# Fitting a minibinder to a DUF695 domain

A protein surface that mixes strands, charged side chains and hydrophobic patches poses several chemical problems at once. Backbone groups need hydrogen-bond partners, charges need solvent or countercharges, and nonpolar groups need a close fit. The target here, a DUF695 domain-containing protein from Gammaproteobacteria, presents such a surface.

Target sequence: MTTTPEADIHFTATGEEDGKTLLFRSLRKIPEGSNPADYPYLVTIFWPYVAVDDGGMPDADTNEDQIEFEEAISHLDSKGTGHLMLVVTGNGSKEWNWYVADVNSWMEQLNTALSERAEFPIEIENCQQPDWSLYHDFISGVEGINQPIS

Starting binder, 91 residues: MSDEFDKVKEVILKTKEDVIEFVREYYDEPFDELHLNEFRRILESIPKDEDILVELWENPETGVRAAIVYPGPEGKEEGIYLVIFISFFRR

Co-folded model of the target and the binder:
Amino acid sequence: MTTTPEADIHFTATGEEDGKTLLFRSLRKIPEGSNPADYPYLVTIFWPYVAVDDGGMPDADTNEDQIEFEEAISHLDSKGTGHLMLVVTGNGSKEWNWYVADVNSWMEQLNTALSERAEFPIEIENCQQPDWSLYHDFISGVEGINQPIS
Amino acid sequence: MSDEFDKVKEVILKTKEDVIEFVREYYDEPFDELHLNEFRRILESIPKDEDILVELWENPETGVRAAIVYPGPEGKEEGIYLVIFISFFRR
């Protein structure tokens, strides 16, 4: 791991939507040396689950499976391929929001990474978003939280 | 730091497990097991042989609490491993 000041800084936070808690994990800034224009496609992976209670969170077994899934594809988070920018958990769904350079190439690598594993209950959508507005809108919404490290 | 956050405590810890326990104990109930699991994923990048500096901050106007994890006291100027925000609300 690099210890330089420009290292990719992650953060976690809790929020609320319609009275239910959401758990966020995100990068504070665009990855060092990356240009959003080179990653113009937003790929969102959804994992719907049955919440353990009225809090809307997954049970421990589901959470462990979600960790295994993310670890299996973590190598796709690399310069030239794609960047995982925002993960949202809550209200019966976990979402991984990726910005990728090329959807077809990224999907082929994803399928390869998952090819010898048990099937994960995921749904995948994509769209063009060269301005990264989903990420920027999220960061704007948490502006007060980022002040301690700026 | 920001003029809107007050540093309320700092501690030097030896292990990732100590960091998790420290944050859990200080921020009690809002810091459930799922938040800890997301936290653990990021902590995996911390070197095993390095003391870990944890600062606790609070914004008295918003109630937002933050834990900032650094690569040790001597490494603080080199960067930040992780920031944890607790008691955050969004419409």

All structures and binding verdicts here come from prediction, not measurement. Each mutant is compared with the reference, the best design so far. Changes come in pairs, so their individual effects usually remain uncertain.

## p.Asn37Glu and p.Gly79Ala

Together, p.Asn37Glu and p.Gly79Ala are predicted to weaken binding. In the reference, binder Asn37 in helix 2 rests against target Ile67, while binder loop residue Gly79 grazes target Pro5. The mutant adds a charge and restricts a flexible loop, but its placement is too uncertain to show which matters.

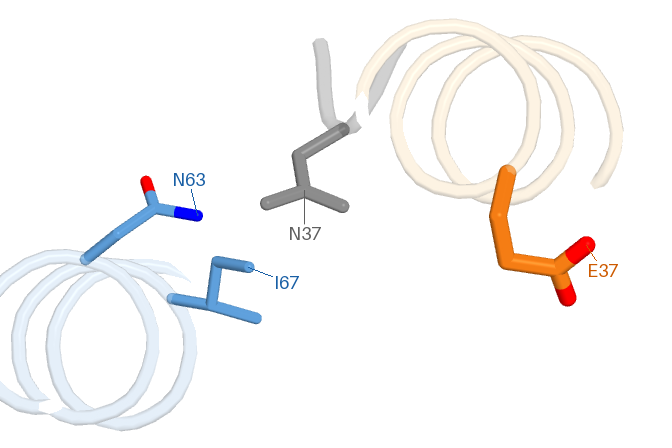
p.Asn37Glu overlaid on the reference pose near target Asn63 and Ile67, with the old side chain gray, the new one orange and target residues blue. Each close-up shows one of several predicted models, with close polar atoms joined by dashes; the text goes by what most predictions agree on, which may be fewer bonds.

## p.Glu77Leu and p.Phe88Gln

With p.Glu77Leu and p.Phe88Gln, predicted binding is essentially unchanged. Binder position 77, in helix 3, makes no lasting contact either way. Loop position 88 gives up packing on target Val142, but the binder shifts and its Phe89 reaches target Phe24, perhaps compensating.

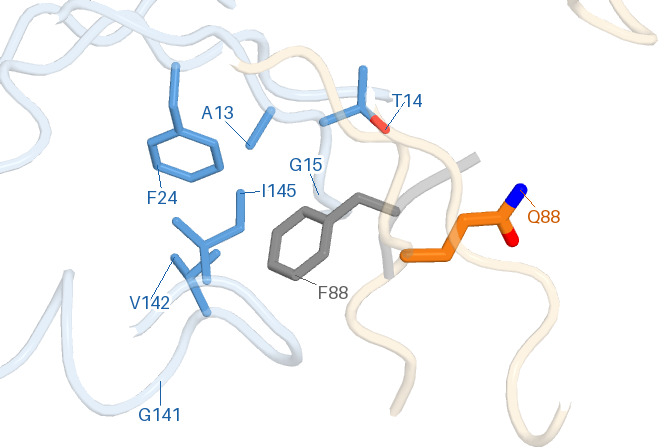
p.Phe88Gln near target Thr14, Phe24 and Val142.

## p.Leu34Ile and p.Phe88Glu

The pair p.Leu34Ile and p.Phe88Glu comes out ahead in the prediction. In binder helix 2, Ile34 keeps target Met57 and Asn63 and trades Pro58 for Leu23, a suitable neighbor for a branched hydrocarbon. Binder Glu88 makes little contact, while Phe89 gains target Phe24, Phe138 and Gly141. Either patch of packing could explain the gain. This mutant becomes the reference.

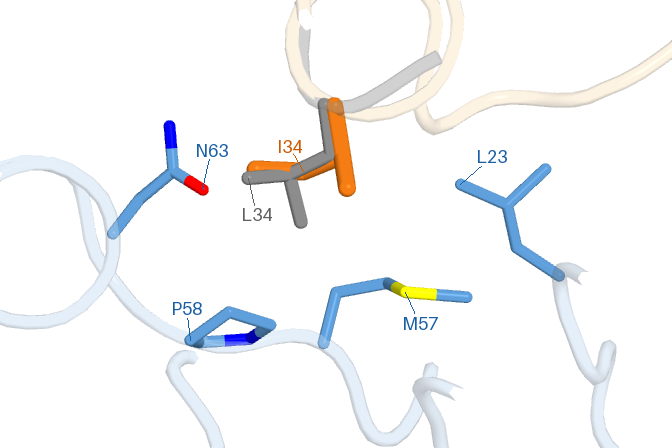
p.Leu34Ile among target Leu23, Met57, Pro58 and Asn63.

## p.Glu38Arg and p.Phe89His

Computed binding drops sharply with p.Glu38Arg and p.Phe89His, and no reliable pose emerges. Binder Glu38, in helix 2, forms salt bridges with target Arg25 and Lys94, so an arginine there would face two like charges. Histidine also makes the binder's aromatic contact at loop position 89 more polar.

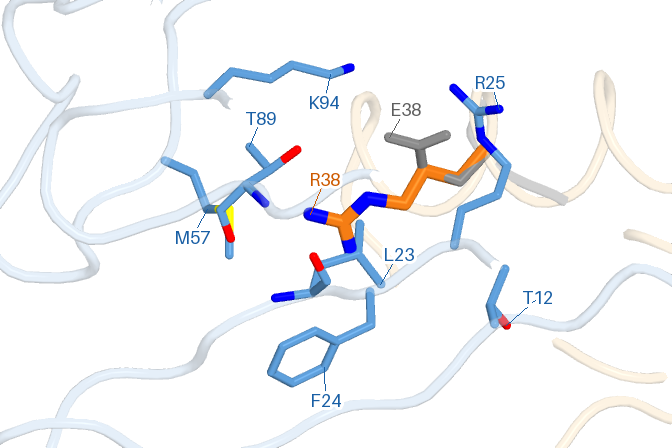
p.Glu38Arg overlaid on the reference pose near target Arg25 and Lys94.

## p.Glu38Arg and p.Arg91Met

Pairing p.Glu38Arg with p.Arg91Met makes predicted binding much weaker, again without a dependable pose. The binder's terminal Arg91 has no persistent contact to lose, and Phe89 is retained. The charge reversal shared with the previous mutant is therefore the likely cause.

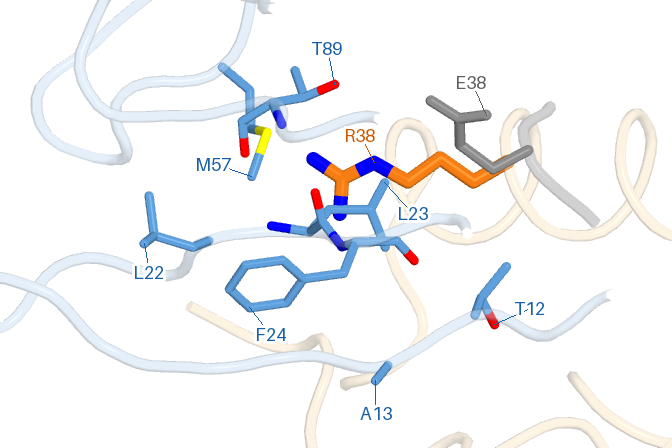
p.Glu38Arg overlaid on the reference pose near target Thr12, Leu23 and Met57.

## p.Glu29Phe and p.Phe89Asp

Introducing p.Glu29Phe and p.Phe89Asp is expected to hurt, and the docking becomes uncertain. Binder Glu29 lies in a loop without stable target contact. Binder Phe89, however, sits against target Phe24, Phe138 and Val142, a hydrophobic patch that probably suits a small, charged aspartate poorly.

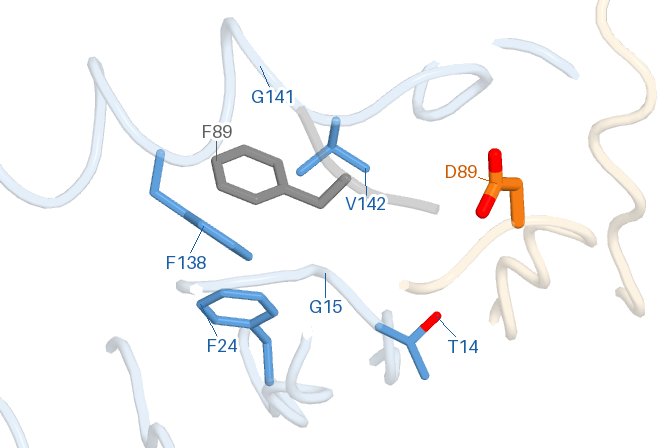
p.Phe89Asp overlaid on the reference pose near target Phe24, Phe138 and Val142.

## p.Tyr70Gln and p.Ser87Gln

The changes p.Tyr70Gln and p.Ser87Gln leave computed binding about level. Position 70, in binder strand 3, loses a glancing contact with target Pro148, and position 87, in strand 4, only brushes target Thr14 either way. The pose shifts, bringing binder Asn37 onto target Ile67, but both changed positions seem peripheral.

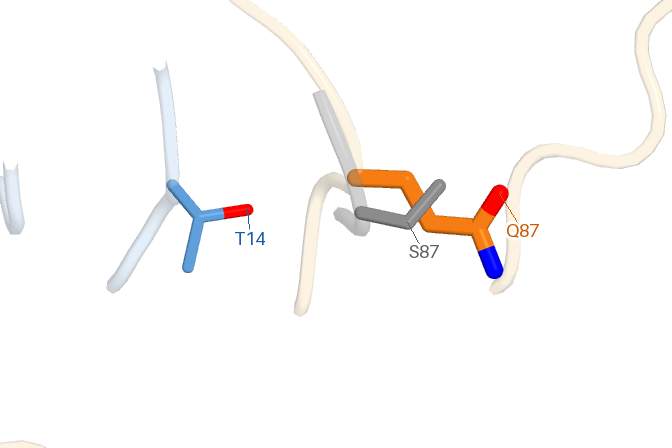
p.Ser87Gln beside target Thr14.

## p.Asn37Phe and p.Arg90Val

A mutant carrying p.Asn37Phe and p.Arg90Val comes out behind in the prediction. The new binder ring only skims target Asn63 and Ile67, and loop position 90 loses its faint contact with target Gly141. As the pose moves, binder Ile34 leaves target Leu23 and binder Ile68 leaves target Pro148. The added bulk apparently cannot repay that lost packing.

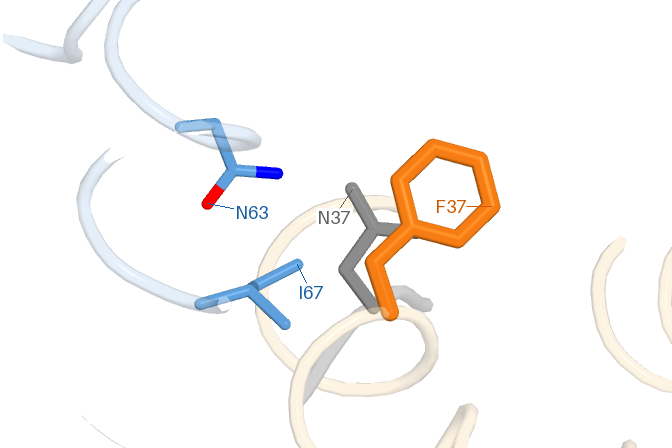
p.Asn37Phe beside target Asn63 and Ile67.

## p.Gly79Ile and p.Leu82Tyr

With p.Gly79Ile and p.Leu82Tyr, the binding prediction holds roughly steady. Binder Ile79 brushes target residues Pro5 to Ala7, and Tyr82 in strand 4 makes only slight contact, as leucine did. In the shifted pose, gains at target Ile149 and Gly144 may offset losses at Pro148, Gly141 and Val142.

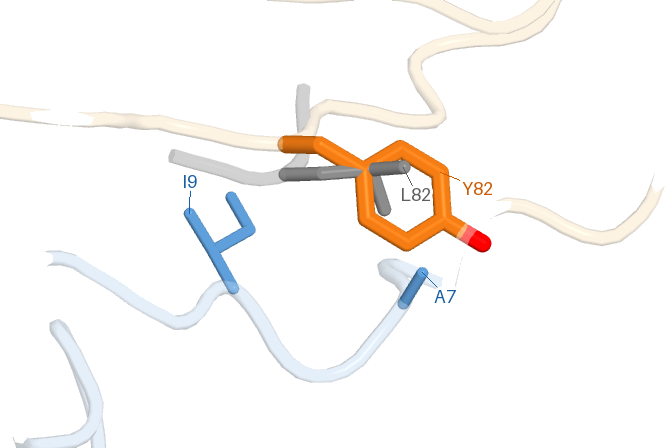
p.Leu82Tyr near target Ala7 and Ile9.

## p.Glu38Ala and p.Ile84Val

Computed binding goes down with p.Glu38Ala and p.Ile84Val, and the binder has no trustworthy placement. Valine modestly trims a strand 4 residue that touches the target only lightly. Alanine removes the carboxylate that pairs with target Arg25 and Lys94, probably the larger cost.

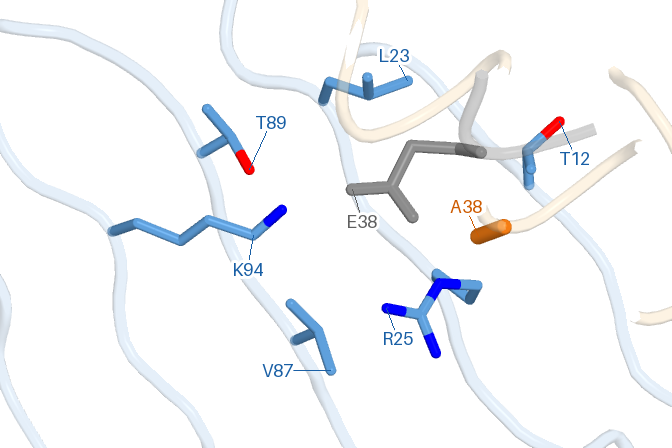
p.Glu38Ala overlaid on the reference pose near target Leu23, Arg25 and Lys94.

## p.Asn37Glu and p.Val83Ala

Combining p.Asn37Glu with p.Val83Ala is predicted to strengthen binding. Binder Glu37 lies against target Ile67, while Ala83 in strand 4 keeps only a slight contact with target His10. The binder resettles: its Ile84 gains a backbone hydrogen bond to target His10, and its His35 packs on target Ala13.

The smaller side chain may let the strands pair more snugly. Since p.Asn37Glu also appears in the losing first mutant, its effect may depend on context. Both changes enter the reference.

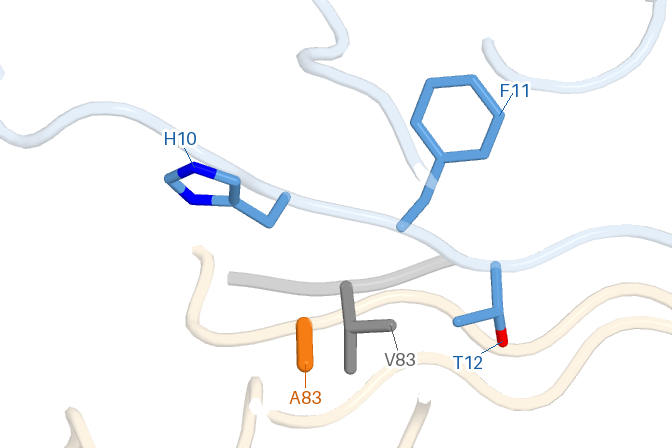
p.Val83Ala beside target His10, Phe11 and Thr12.

## p.Glu38Asp and p.Phe39Leu

For p.Glu38Asp with p.Phe39Leu, predicted binding is weaker. Binder Asp38 keeps the negative charge but loses both salt bridges, presumably because it is one methylene shorter. Next door, Leu39 hardly reaches target Thr12, which the phenylalanine covered. The pose shifts, and binder His35 loses target Ala13 and Thr14.

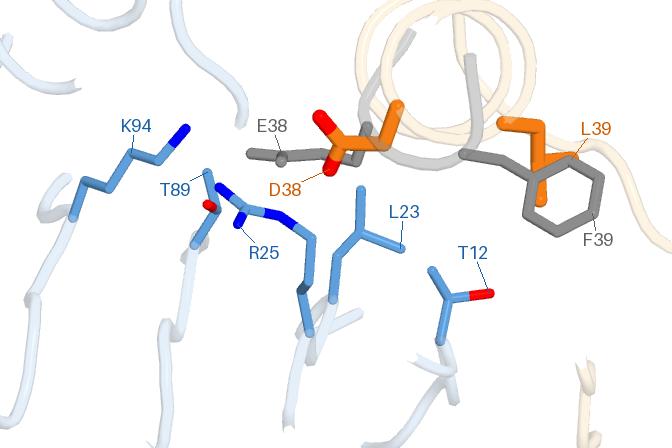
p.Glu38Asp and p.Phe39Leu near target Thr12, Arg25 and Lys94.

## p.Phe85Pro and p.Glu88Ile

The combination of p.Phe85Pro and p.Glu88Ile is expected to hurt. Binder Pro85 gains packing on target Phe11, Thr12 and Ala13, while Ile88 stays marginal. Yet binder Ile84 loses its backbone bond to target His10, and binder His35 again leaves target Ala13 and Thr14. Proline has a constrained backbone and no amide hydrogen, so it plausibly distorts strand 4.

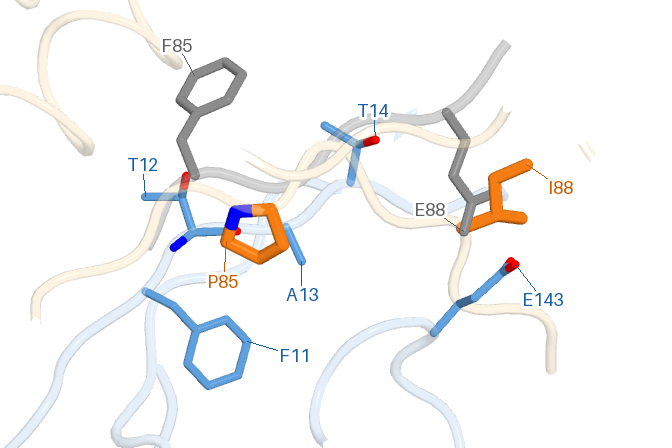
p.Phe85Pro and p.Glu88Ile near target Phe11, Thr12, Ala13 and Thr14.

## p.Arg41Trp and p.Ile84Asn

Together, p.Arg41Trp and p.Ile84Asn are predicted to weaken binding greatly, leaving no credible pose. Binder Arg41, in helix 2, sits near like charges but packs on target Ile67 and forms a salt bridge with target Glu70, which tryptophan cannot replace. Binder Ile84 covers target Phe11 and pairs with the backbone of target His10 and Thr12. Asparagine is polar and less suited to strands, so either change could be responsible.

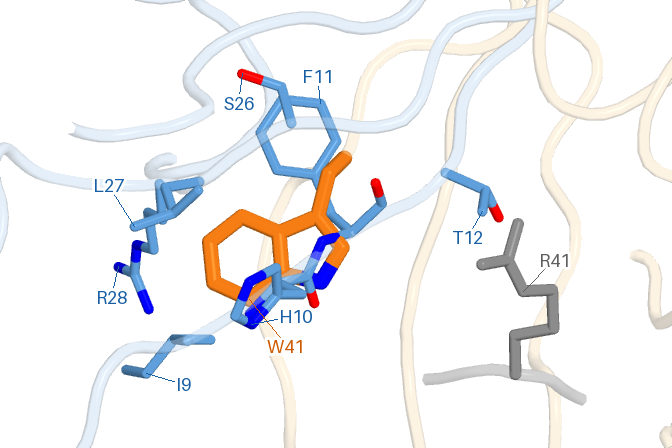
p.Arg41Trp overlaid on the reference pose near target His10, Phe11 and Arg28.

## p.Tyr27Asn and p.Tyr81Ile

Computed binding goes up with p.Tyr27Asn and p.Tyr81Ile, both in binder loops. Position 27 has no regular target contact before or after. Binder Ile81 keeps a hydrophobic contact with target Ile9 but lets go of Ile149, while binder Phe5 gains target Glu143. These contacts do not clearly explain the improvement. The mutant replaces the reference.

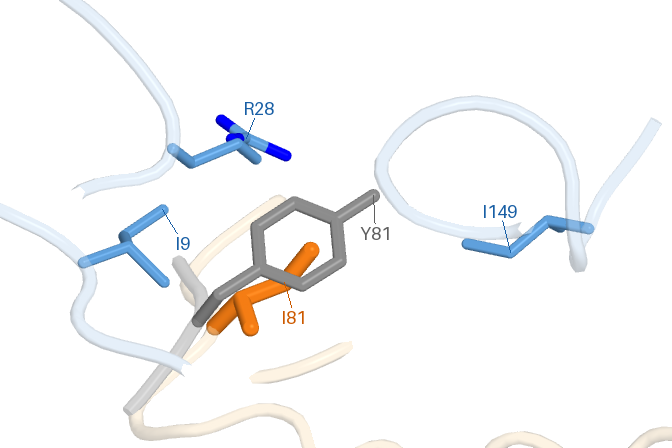
p.Tyr81Ile near target Ile9, Arg28 and Ile149.

## p.Phe39Leu and p.Ile84Arg

With p.Phe39Leu and p.Ile84Arg, the binder falls far behind in the prediction. Its Leu39 again loosens contact with target Thr12. In a shifted pose, binder Arg84 lies along target Val142 to Ile145 and hydrogen-bonds to the backbone of Glu143. That seems a poor exchange for isoleucine's packing on target Ile9 and Phe11 and its backbone pairing with His10 and Thr12.

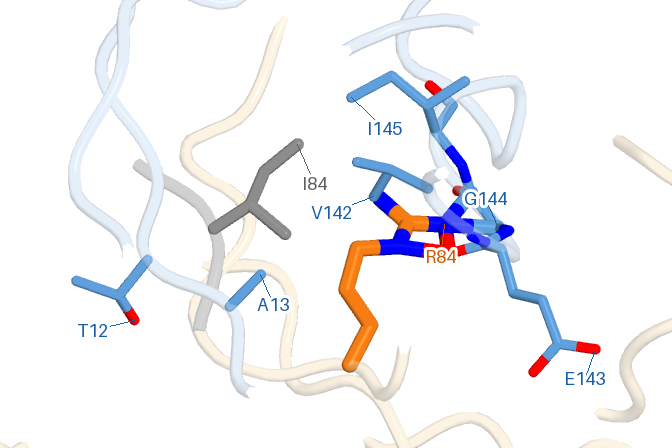
p.Ile84Arg near target Thr12, Val142, Glu143 and Ile145.

## What the predictions favor

The best design combines p.Tyr27Asn, p.Leu34Ile, p.Asn37Glu, p.Tyr81Ile, p.Val83Ala and p.Phe88Glu. Its interface is confidently modelled, and its predicted binding is far stronger than that of the starting binder.

Final sequence: MSDEFDKVKEVILKTKEDVIEFVREYNDEPFDEIHLEEFRRILESIPKDEDILVELWENPETGVRAAIVYPGPEGKEEGIILAIFISEFRR

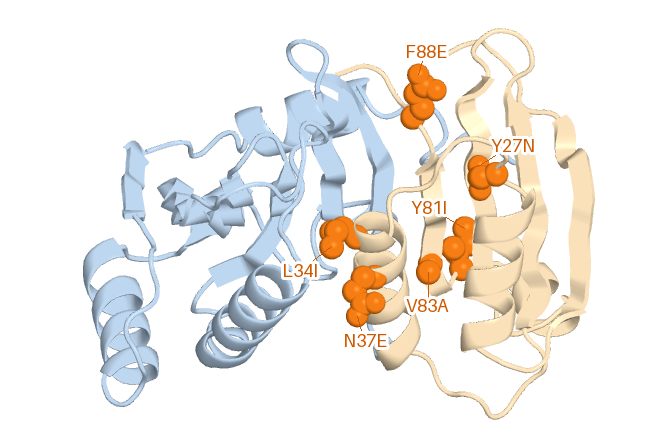
The final complex, with the target pale blue, the binder pale orange and side chains that differ from the start as orange spheres.

The predictions favor a binder strand paired with the backbone of target His10, Thr12 and Thr14. Binder Ile84 and Ile86 provide this while packing on target Ile9, Phe11, Ala13 and Ile145. Binder Ile81 and Ile68 extend the hydrophobic cover over target Ile9, Pro148 and Ile149, and binder Asn59 and Thr62 hydrogen-bond to target Glu143.

In binder helix 2, the favored arrangement has a full-length glutamate at 38 reaching target Arg25 and Lys94. Around it, Ile34 meets target Leu23 and Met57, His35 and Phe39 meet target Thr12, Arg41 meets target Ile67, and Ile42 meets target His10 and Phe11.

Although no change is tested alone, the predictions argue against reversing, removing or shortening the acid at binder position 38, and against proline at 85 or a polar side chain at 84. Replacing binder Phe39 or Phe89 also accompanies predicted losses, though Phe89 is not among the final contacts.